Target, chemotaxis protein CheX from Myxococcota: MEQQGVQLSRWIEVATQCVAEVSESSLSTPVSVSVEPPPASGLWGSLVALVSGNNVTCVGISSTPEGCRTLAGAMLGMEPADAADLSHDDVRDSIGELVNILAGAMKTKLSNEDPALTLGLPLFIDGMYESDSRSLTANVVCDVGETRCVLTVLVGAQQRRQAA

Starting minibinder, 77 residues: MPKIRVYLRENKKGRKYLYIELEDPEDFGFDNLSDVEEGLEYLKDELHSNFKDLTKKDKETAIAAFKLVLETLLKKN

Here is the predicted structure of the unmutated complex.
């Protein structure tokens, strides 16, 4: 019996667990899952690919520009007021690092289920996900402290459309 | 159709990443697959021209990841 890859629901479970763990360890900040809708537009975010054979999954974190500055400040050990002065470059670097740490934690947590997982090159996206995209994503809205974020999982269309 | 700019960047720790800049963020969708293909060709050209030190695996995974991102931006007709 052949079982291929990690299922979307498991990806979401692991991503949710790992964002909480990484936020505690890297940001000293608790995470809670929100039932609130995601922000409608204008988000910044970063994604990292987790790759196994021909299967590619991306995981990412996004927030408003202000939310990303707050997260970046926390990564750098800054007070919120000082974080407001962070440059776009510093925000991109810090959010990318946060997502890279998240993806690494997920790879480790999944190592028994898929030992071939590797991390790909991170992406940072300025000008962000909107509601009318194709349904190849799963989003979890979460609060990292007081910062509303979207935790995103993208899977390939072939992986989602197994055997019709 | 939003314009896409793609840059290969290096953070302060030396980690390489793709920076994707979308113009007109209130219209995040591509209208058709040729826009997706154009974005992918731009990335391929950039990786082959400017980042020869990246492994073949890193280049292939970046292209695959970028394709997933662009497909989420493709508007449903």
């Amino acid at each position: 019996m052949e079982q291929q890859g990690v299922q979307l629901s498991r990806w979401i479970e692991v991503a949710t667990q790992c964002v909480a763990e990484v936020s505690e360890s890297s940001l000293s900040t608790p995470v809670s899952v929100s039932v609130e809708p995601p922000p409608a537009s204008g988000l910044w975010g970063s994604l990292v690919a987790l790759v196994s054979g021909n299967n590619v999954t991306c995981v990412g974190i996004s927030s408003t520009p202000e939310g990303c500055r707050t997260l970046a400040g926390a990564m750098l050990g800054m007070e919120p007021a000082d974080a407001a002065d962070l440059s776009h470059d510093d925000v991109r670097d810090s959010i990318g690092e946060l997502v890279n740490i998240l993806a690494g934690a997920m790879k480790t947590k999944l190592s028994n289920e898929d030992p071939a997982l590797t991390l790909g090159l991170p992406l940072f996206i300025d000008g962000m996900y909107e509601s009318d995209s194709r349904s190849l994503t799963a989003n979890v809205v979460c609060d990292v402290g007081e910062t509303r974020c979207v935790l995103t999982v993208l899977v390939g269309a072939q992986q989602r459309r197994q055997a019709a | 159709m939003p314009k896409i700019r793609v840059y290969l960047r290096e953070n302060k720790k030396g980690r390489k990443y793709l920076y994707i800049e979308l113009e007109d963020p209130e219209d995040f969708g591509f209208d058709n697959l040729s826009d997706v293909e154009e974005g992918l060709e731009y990335l391929k050209d950039e990786l082959h021209s400017n980042f020869k030190d990246l492994t073949k695996k890193d280049k292939e995974t970046a292209i695959a990841a970028f394709k997933l991102v662009l497909e989420t931006l493709l508007k449903k007709n």

In the starting model, the binder's second strand paired with the target through backbone hydrogen bonds to target P122, F124 and D126. The binder's second helix covered a mostly nonpolar sheet surface that included target L47, V51, V56, I125 and L154. Basic binder side chains reached the acidic helical residues D89, D90 and E97 of the target. All structures and binding outcomes described here were computed, not measured.

## Mutant 1: Y19E

Y19E, in the binder's second strand, left predicted stability about the same. The tyrosine had rested against target H88, R92, F124 and D126, hydrogen bonding to the last. Glutamate formed a salt bridge with target R92 but sat near the negative D126. Elsewhere, binder D58 gained contact with target L121, and binder K13 lost its bridge to target E97. Gains and losses may have cancelled.

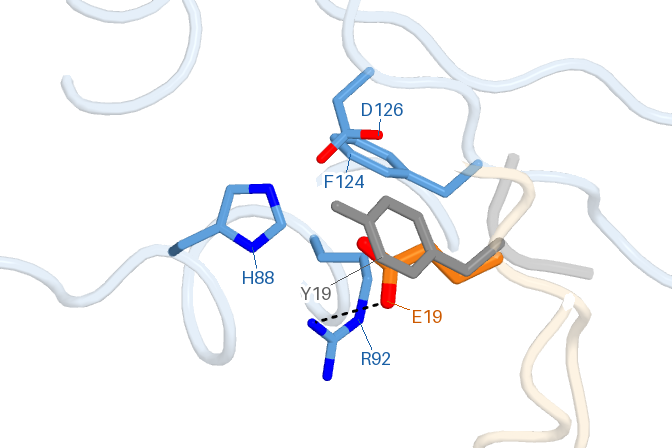
Binder Y19E beside target H88, R92, F124 and D126, with the old side chain gray, the new one orange and target residues blue. Dashes in these pictures mark polar contacts in a single prediction; some don't hold up in repeat predictions, and the text doesn't count them.

## Mutant 2: E71Q

By the score, E71Q was level with the running best, still the starting design. Neither side chain at this second-helix position made lasting contact with the target, which probably explains why removing the charge mattered little.

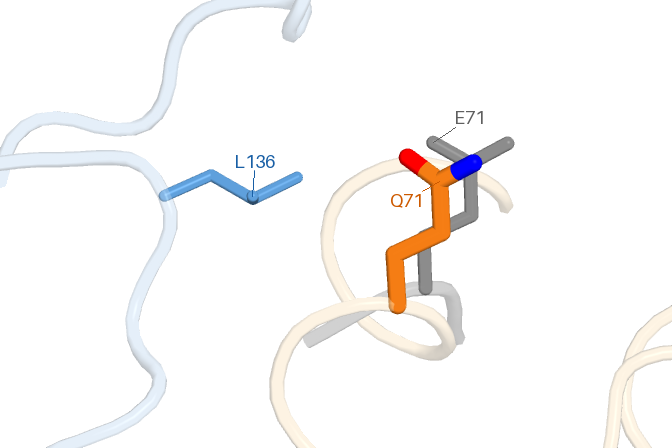
Binder E71Q with target L136.

## Mutant 3: T61D and E71Q

Combining T61D with E71Q also made no appreciable difference to the score. In the second helix, aspartate lay against target V51 as threonine had, while binder Q71 only grazed target S135. Position 61 apparently had room for a small charged group.

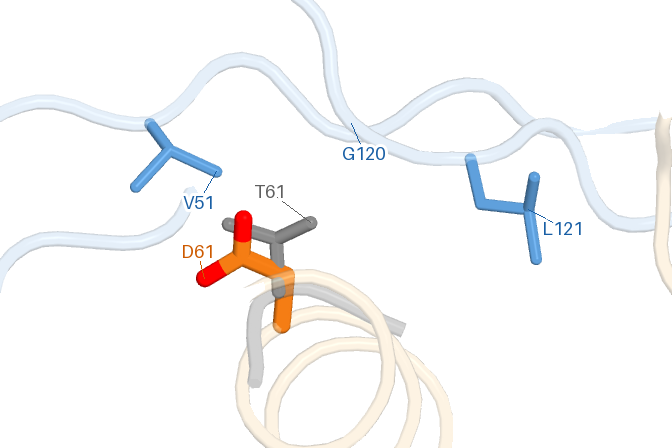
Binder T61D near target V51, G120 and L121.

## Mutant 4: I20N and V69N

I20N and V69N together were predicted to destabilize the complex severely. From the binder's strand, I20 had contacted target L123 and I125; from its helix, V69 had met target L47 and I125. The mutant could not be placed reliably. Burying polar amides among these hydrocarbon side chains was probably costly, although the two mutations' effects could not be separated.

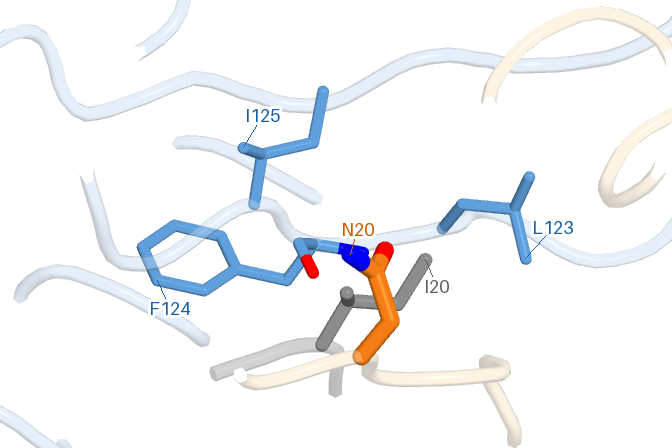
Binder I20N with target L123, F124 and I125.

## Mutant 5: Y19E and F28I

The pair Y19E and F28I was neither superior nor inferior by the score. Binder E19 again traded the ring's broad contacts for a salt bridge to target R92, and binder L18 lost contact with target L121. Binder loop position 28 had no consistent target partner before or after.

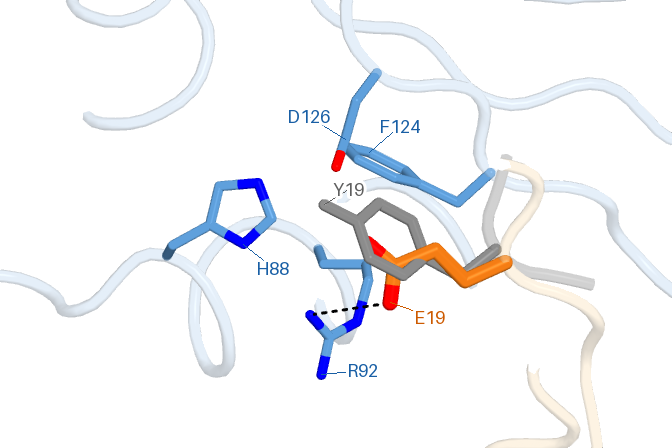
Binder Y19E among target H88, R92, F124 and D126.

## Mutant 6: R9N

With R9N, in the binder's first strand, predicted stability hardly moved. Arginine had formed a salt bridge with target D89 while lying close to the positive target R92. Asparagine merely brushed R92, so an attraction and a repulsion seem to have disappeared together.

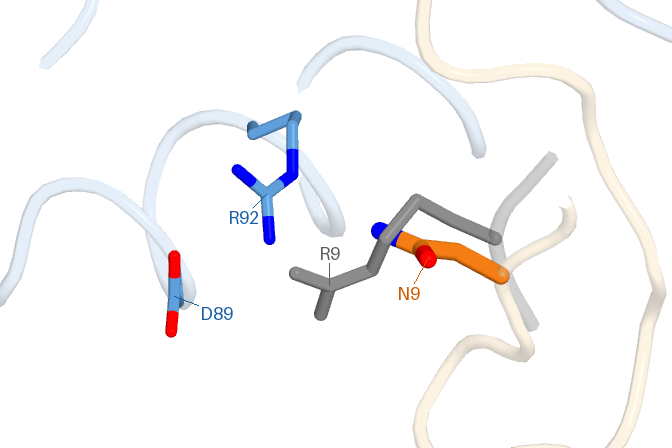
Binder R9N beside target D89 and R92.

## Mutant 7: A65P

A65P was inferior by the score. The alanine, within the second helix, had lightly touched target A49, V56, C58 and L123, and the mutant's placement was uncertain. Proline lacks the backbone NH needed for helical hydrogen bonding and may have distorted the helix where it faced the sheet.

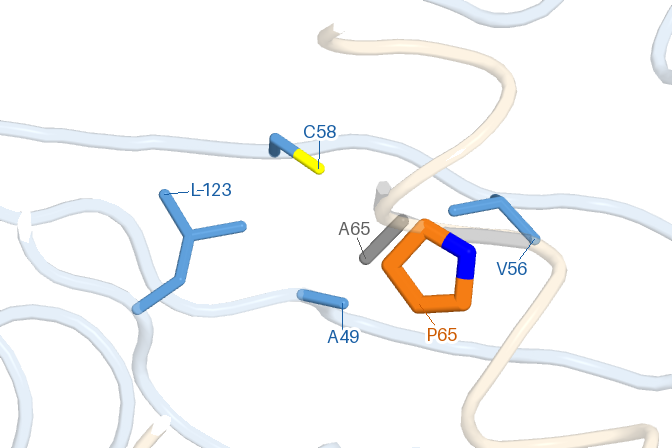
Binder A65P with target A49, V56, C58 and L123.

## Mutant 8: Y19E and T72Y

Y19E with T72Y scored about the same as the running best. On the binder's helix, Y72 kept threonine's contacts with target T137 and L154, reached target Y129 and hydrogen bonded to target N139. Binder E19 behaved as before. Since Y19E alone had been neutral, the added contacts apparently brought little net benefit.

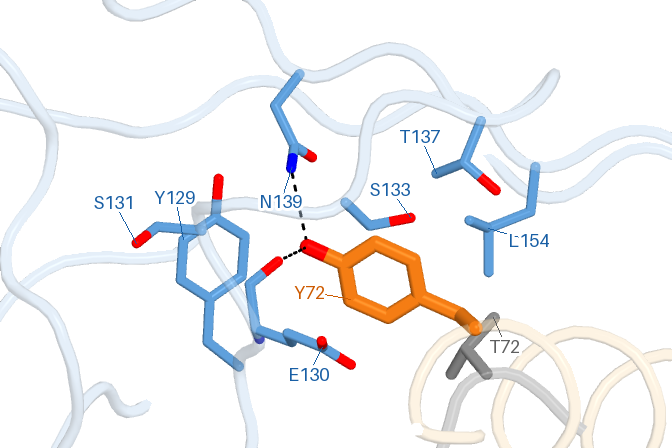
Binder T72Y amid target residues including Y129, T137, N139 and L154.

## Mutant 9: K76R

No real change in stability was predicted for K76R, in the binder's terminal loop. Lysine had skimmed target D132, whereas arginine kept the charge but found no regular partner. A new contact between binder L68 and target C58 brought no evident gain.

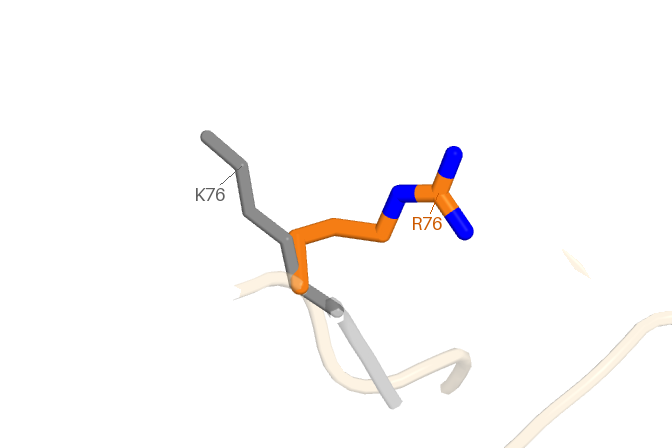
Binder K76R, with no target residue close enough to draw.

## Mutant 10: E21K

E21K was predicted to stabilize the complex greatly, and this mutant became the running best. Glutamate on the binder's pairing strand had placed a negative charge beside target D126. Lysine instead lay against that aspartate. No salt bridge was evident, so the likely explanation was relief of repulsion, perhaps aided by general charge attraction.

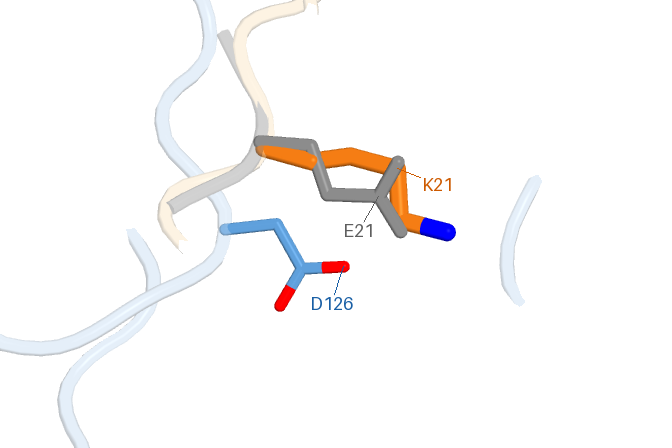
Binder E21K beside target D126.

## Mutant 11: Y17M and L18E

Added to the E21K design, Y17M and L18E gave a far inferior score. Binder Y17 had hydrogen bonded to target R92 and D93 and leaned on P122 and F124; methionine touched only D93. Binder L18 had contacted target L121 and L123 while its backbone paired with P122 and F124; glutamate held none of these.

The binder shifted, and its Y7 now paired with target F124. A charge facing target leucines plausibly upset the original strand pairing, but loss of the tyrosine may also have contributed.

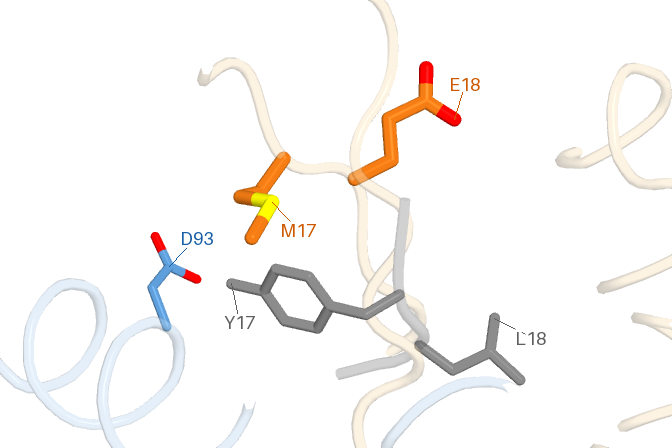
Binder Y17M and L18E with target D93, the old binder overlaid on the new pose.

## Mutant 12: L68G

Strong destabilization was predicted for L68G. This second-helix leucine had nestled against target V56, L154 and V155, while glycine scarcely reached L154. Binder L18 also lost contact with target L123. Removing the side chain probably left a hydrophobic gap, and glycine's flexibility may have weakened the helix.

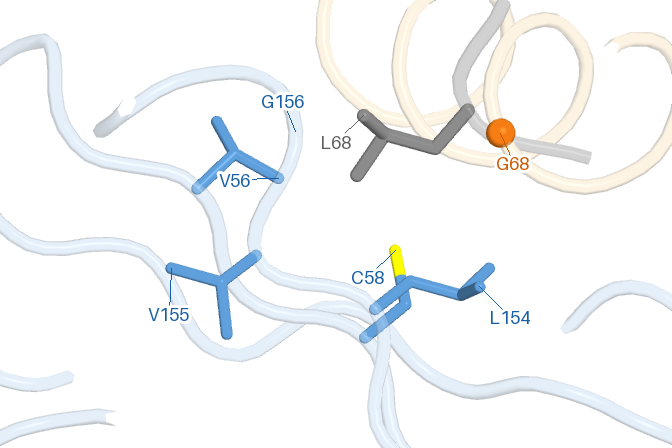
Binder L68G with target V56, C58, L154, V155 and G156.

## Mutant 13: L18M and Y19K

The mutant carrying L18M and Y19K was far inferior by the score. Binder M18 retained the backbone pairing but lost leucine's contacts with target L121 and L123. Binder K19 gave up most of tyrosine's contacts and put a positive charge beside target R92, where the tolerated glutamate had made a salt bridge. Binder L22 and V69 also lost contact with target I125 and L47, respectively. Poorer packing, repulsion or both could have been responsible.

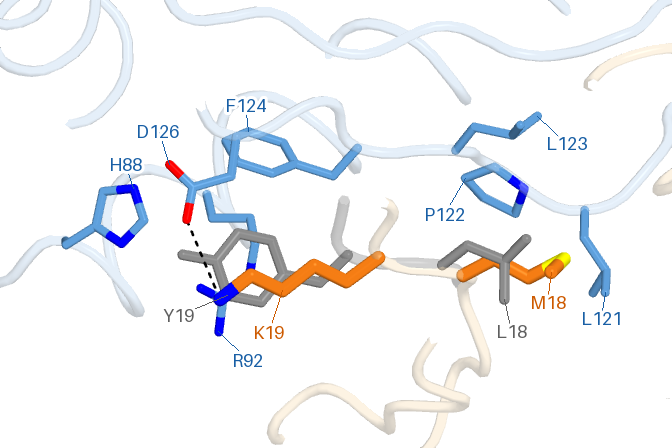
Binder L18M and Y19K with target residues including R92, L121, L123 and D126.

## Mutant 14: P25V

P25V was superior by the score and joined E21K in the running best. Proline, in the loop after the pairing strand, had made no persistent target contact. Valine settled against target G127 and Y129, probably extending the nonpolar interface. Removing proline's backbone constraint may have helped the loop get there.

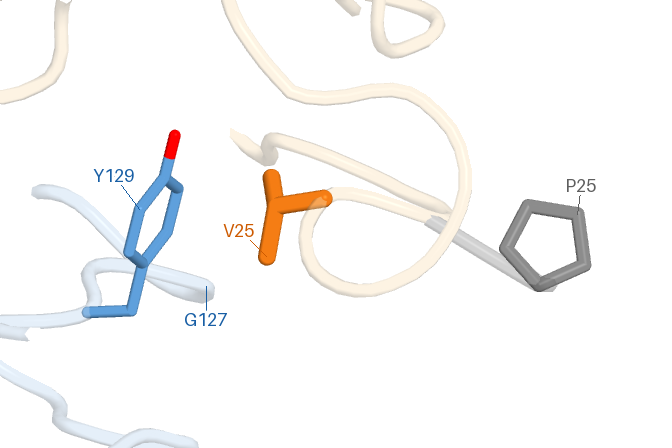
Binder P25V with target G127 and Y129, the old binder overlaid on the new pose.

## Mutant 15: L54Y

L54Y was predicted to destabilize the complex sharply relative to the E21K, P25V design. This binder loop leucine had only glanced off target L121, and the mutant yielded no dependable binding arrangement. The larger ring may not have fitted, but so light a contact did not explain the size of the loss.

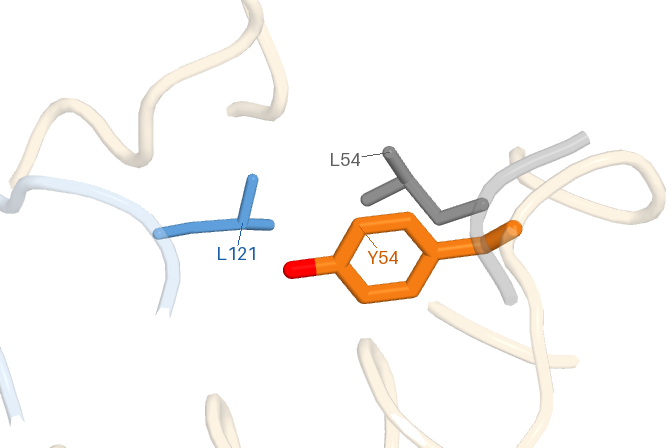
Binder L54Y near target L121.

## Mutant 16: T72S and L73M

Together, T72S and L73M were predicted to stabilize the complex, and both were kept. At the end of the binder's second helix, T72 had pressed on target L154, whereas serine lightly touched target S131, S133, S135, T137 and L154. Binder M73 preserved leucine's packing and backbone hydrogen bond with target Y129 and added target M128.

Binder F30 also gained contact with target Y129, and binder Y19 switched from packing against target H88 to hydrogen bonding with it. A better fit around target M128 and Y129 was a plausible cause, but neither mutation was tested alone.

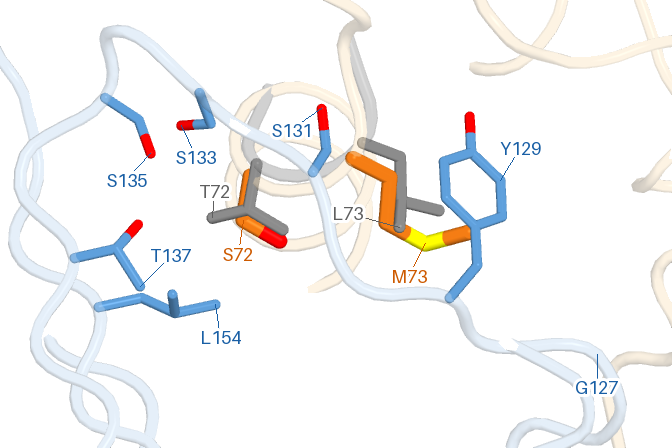
Binder T72S and L73M with target residues including Y129, S131, T137 and L154.

## The resulting design

The overall best carried E21K, P25V, T72S and L73M. It was far superior to the start by the score, and its interface was predicted with confidence.

Final sequence: MPKIRVYLRENKKGRKYLYIKLEDVEDFGFDNLSDVEEGLEYLKDELHSNFKDLTKKDKETAIAAFKLVLESMLKKN

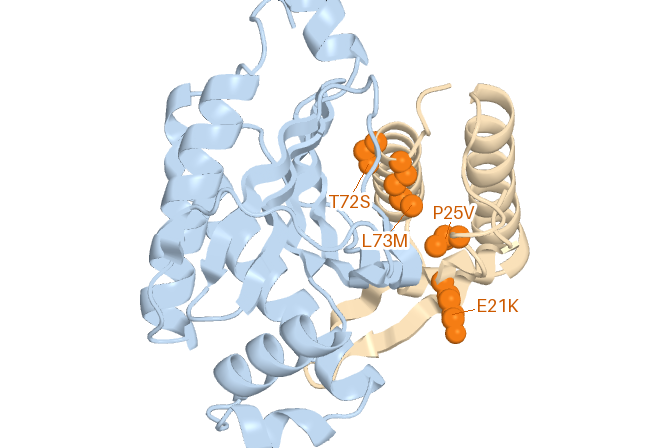
The whole final complex, with the target pale blue, the binder pale orange and side chains that differ from the start as orange spheres.

## What CheX wanted from a binder

The predictions favored a strand whose positions 18, 20 and 22 paired with the backbone of target P122, F124 and D126. They also favored hydrophobic side chains at binder 18, 20, 68 and 69 against the target's sheet, although only position 68 was tested alone. The clearest gain came from lysine replacing glutamate at binder 21, next to target D126. Near target Y129, the models preferred valine at binder 25 and the combination of serine 72 with methionine 73.

Binder tyrosines 17 and 19 spanned the target's strand and helical residues, though 19 also accepted glutamate. Basic binder residues faced target D89, D90 and E97, but the arginine at 9 appeared dispensable.

The predictions disfavored proline at binder 65, glycine at 68 and tyrosine at 54. They likewise argued against the double mutations that put polar groups on the hydrophobic face or brought lysine beside target R92.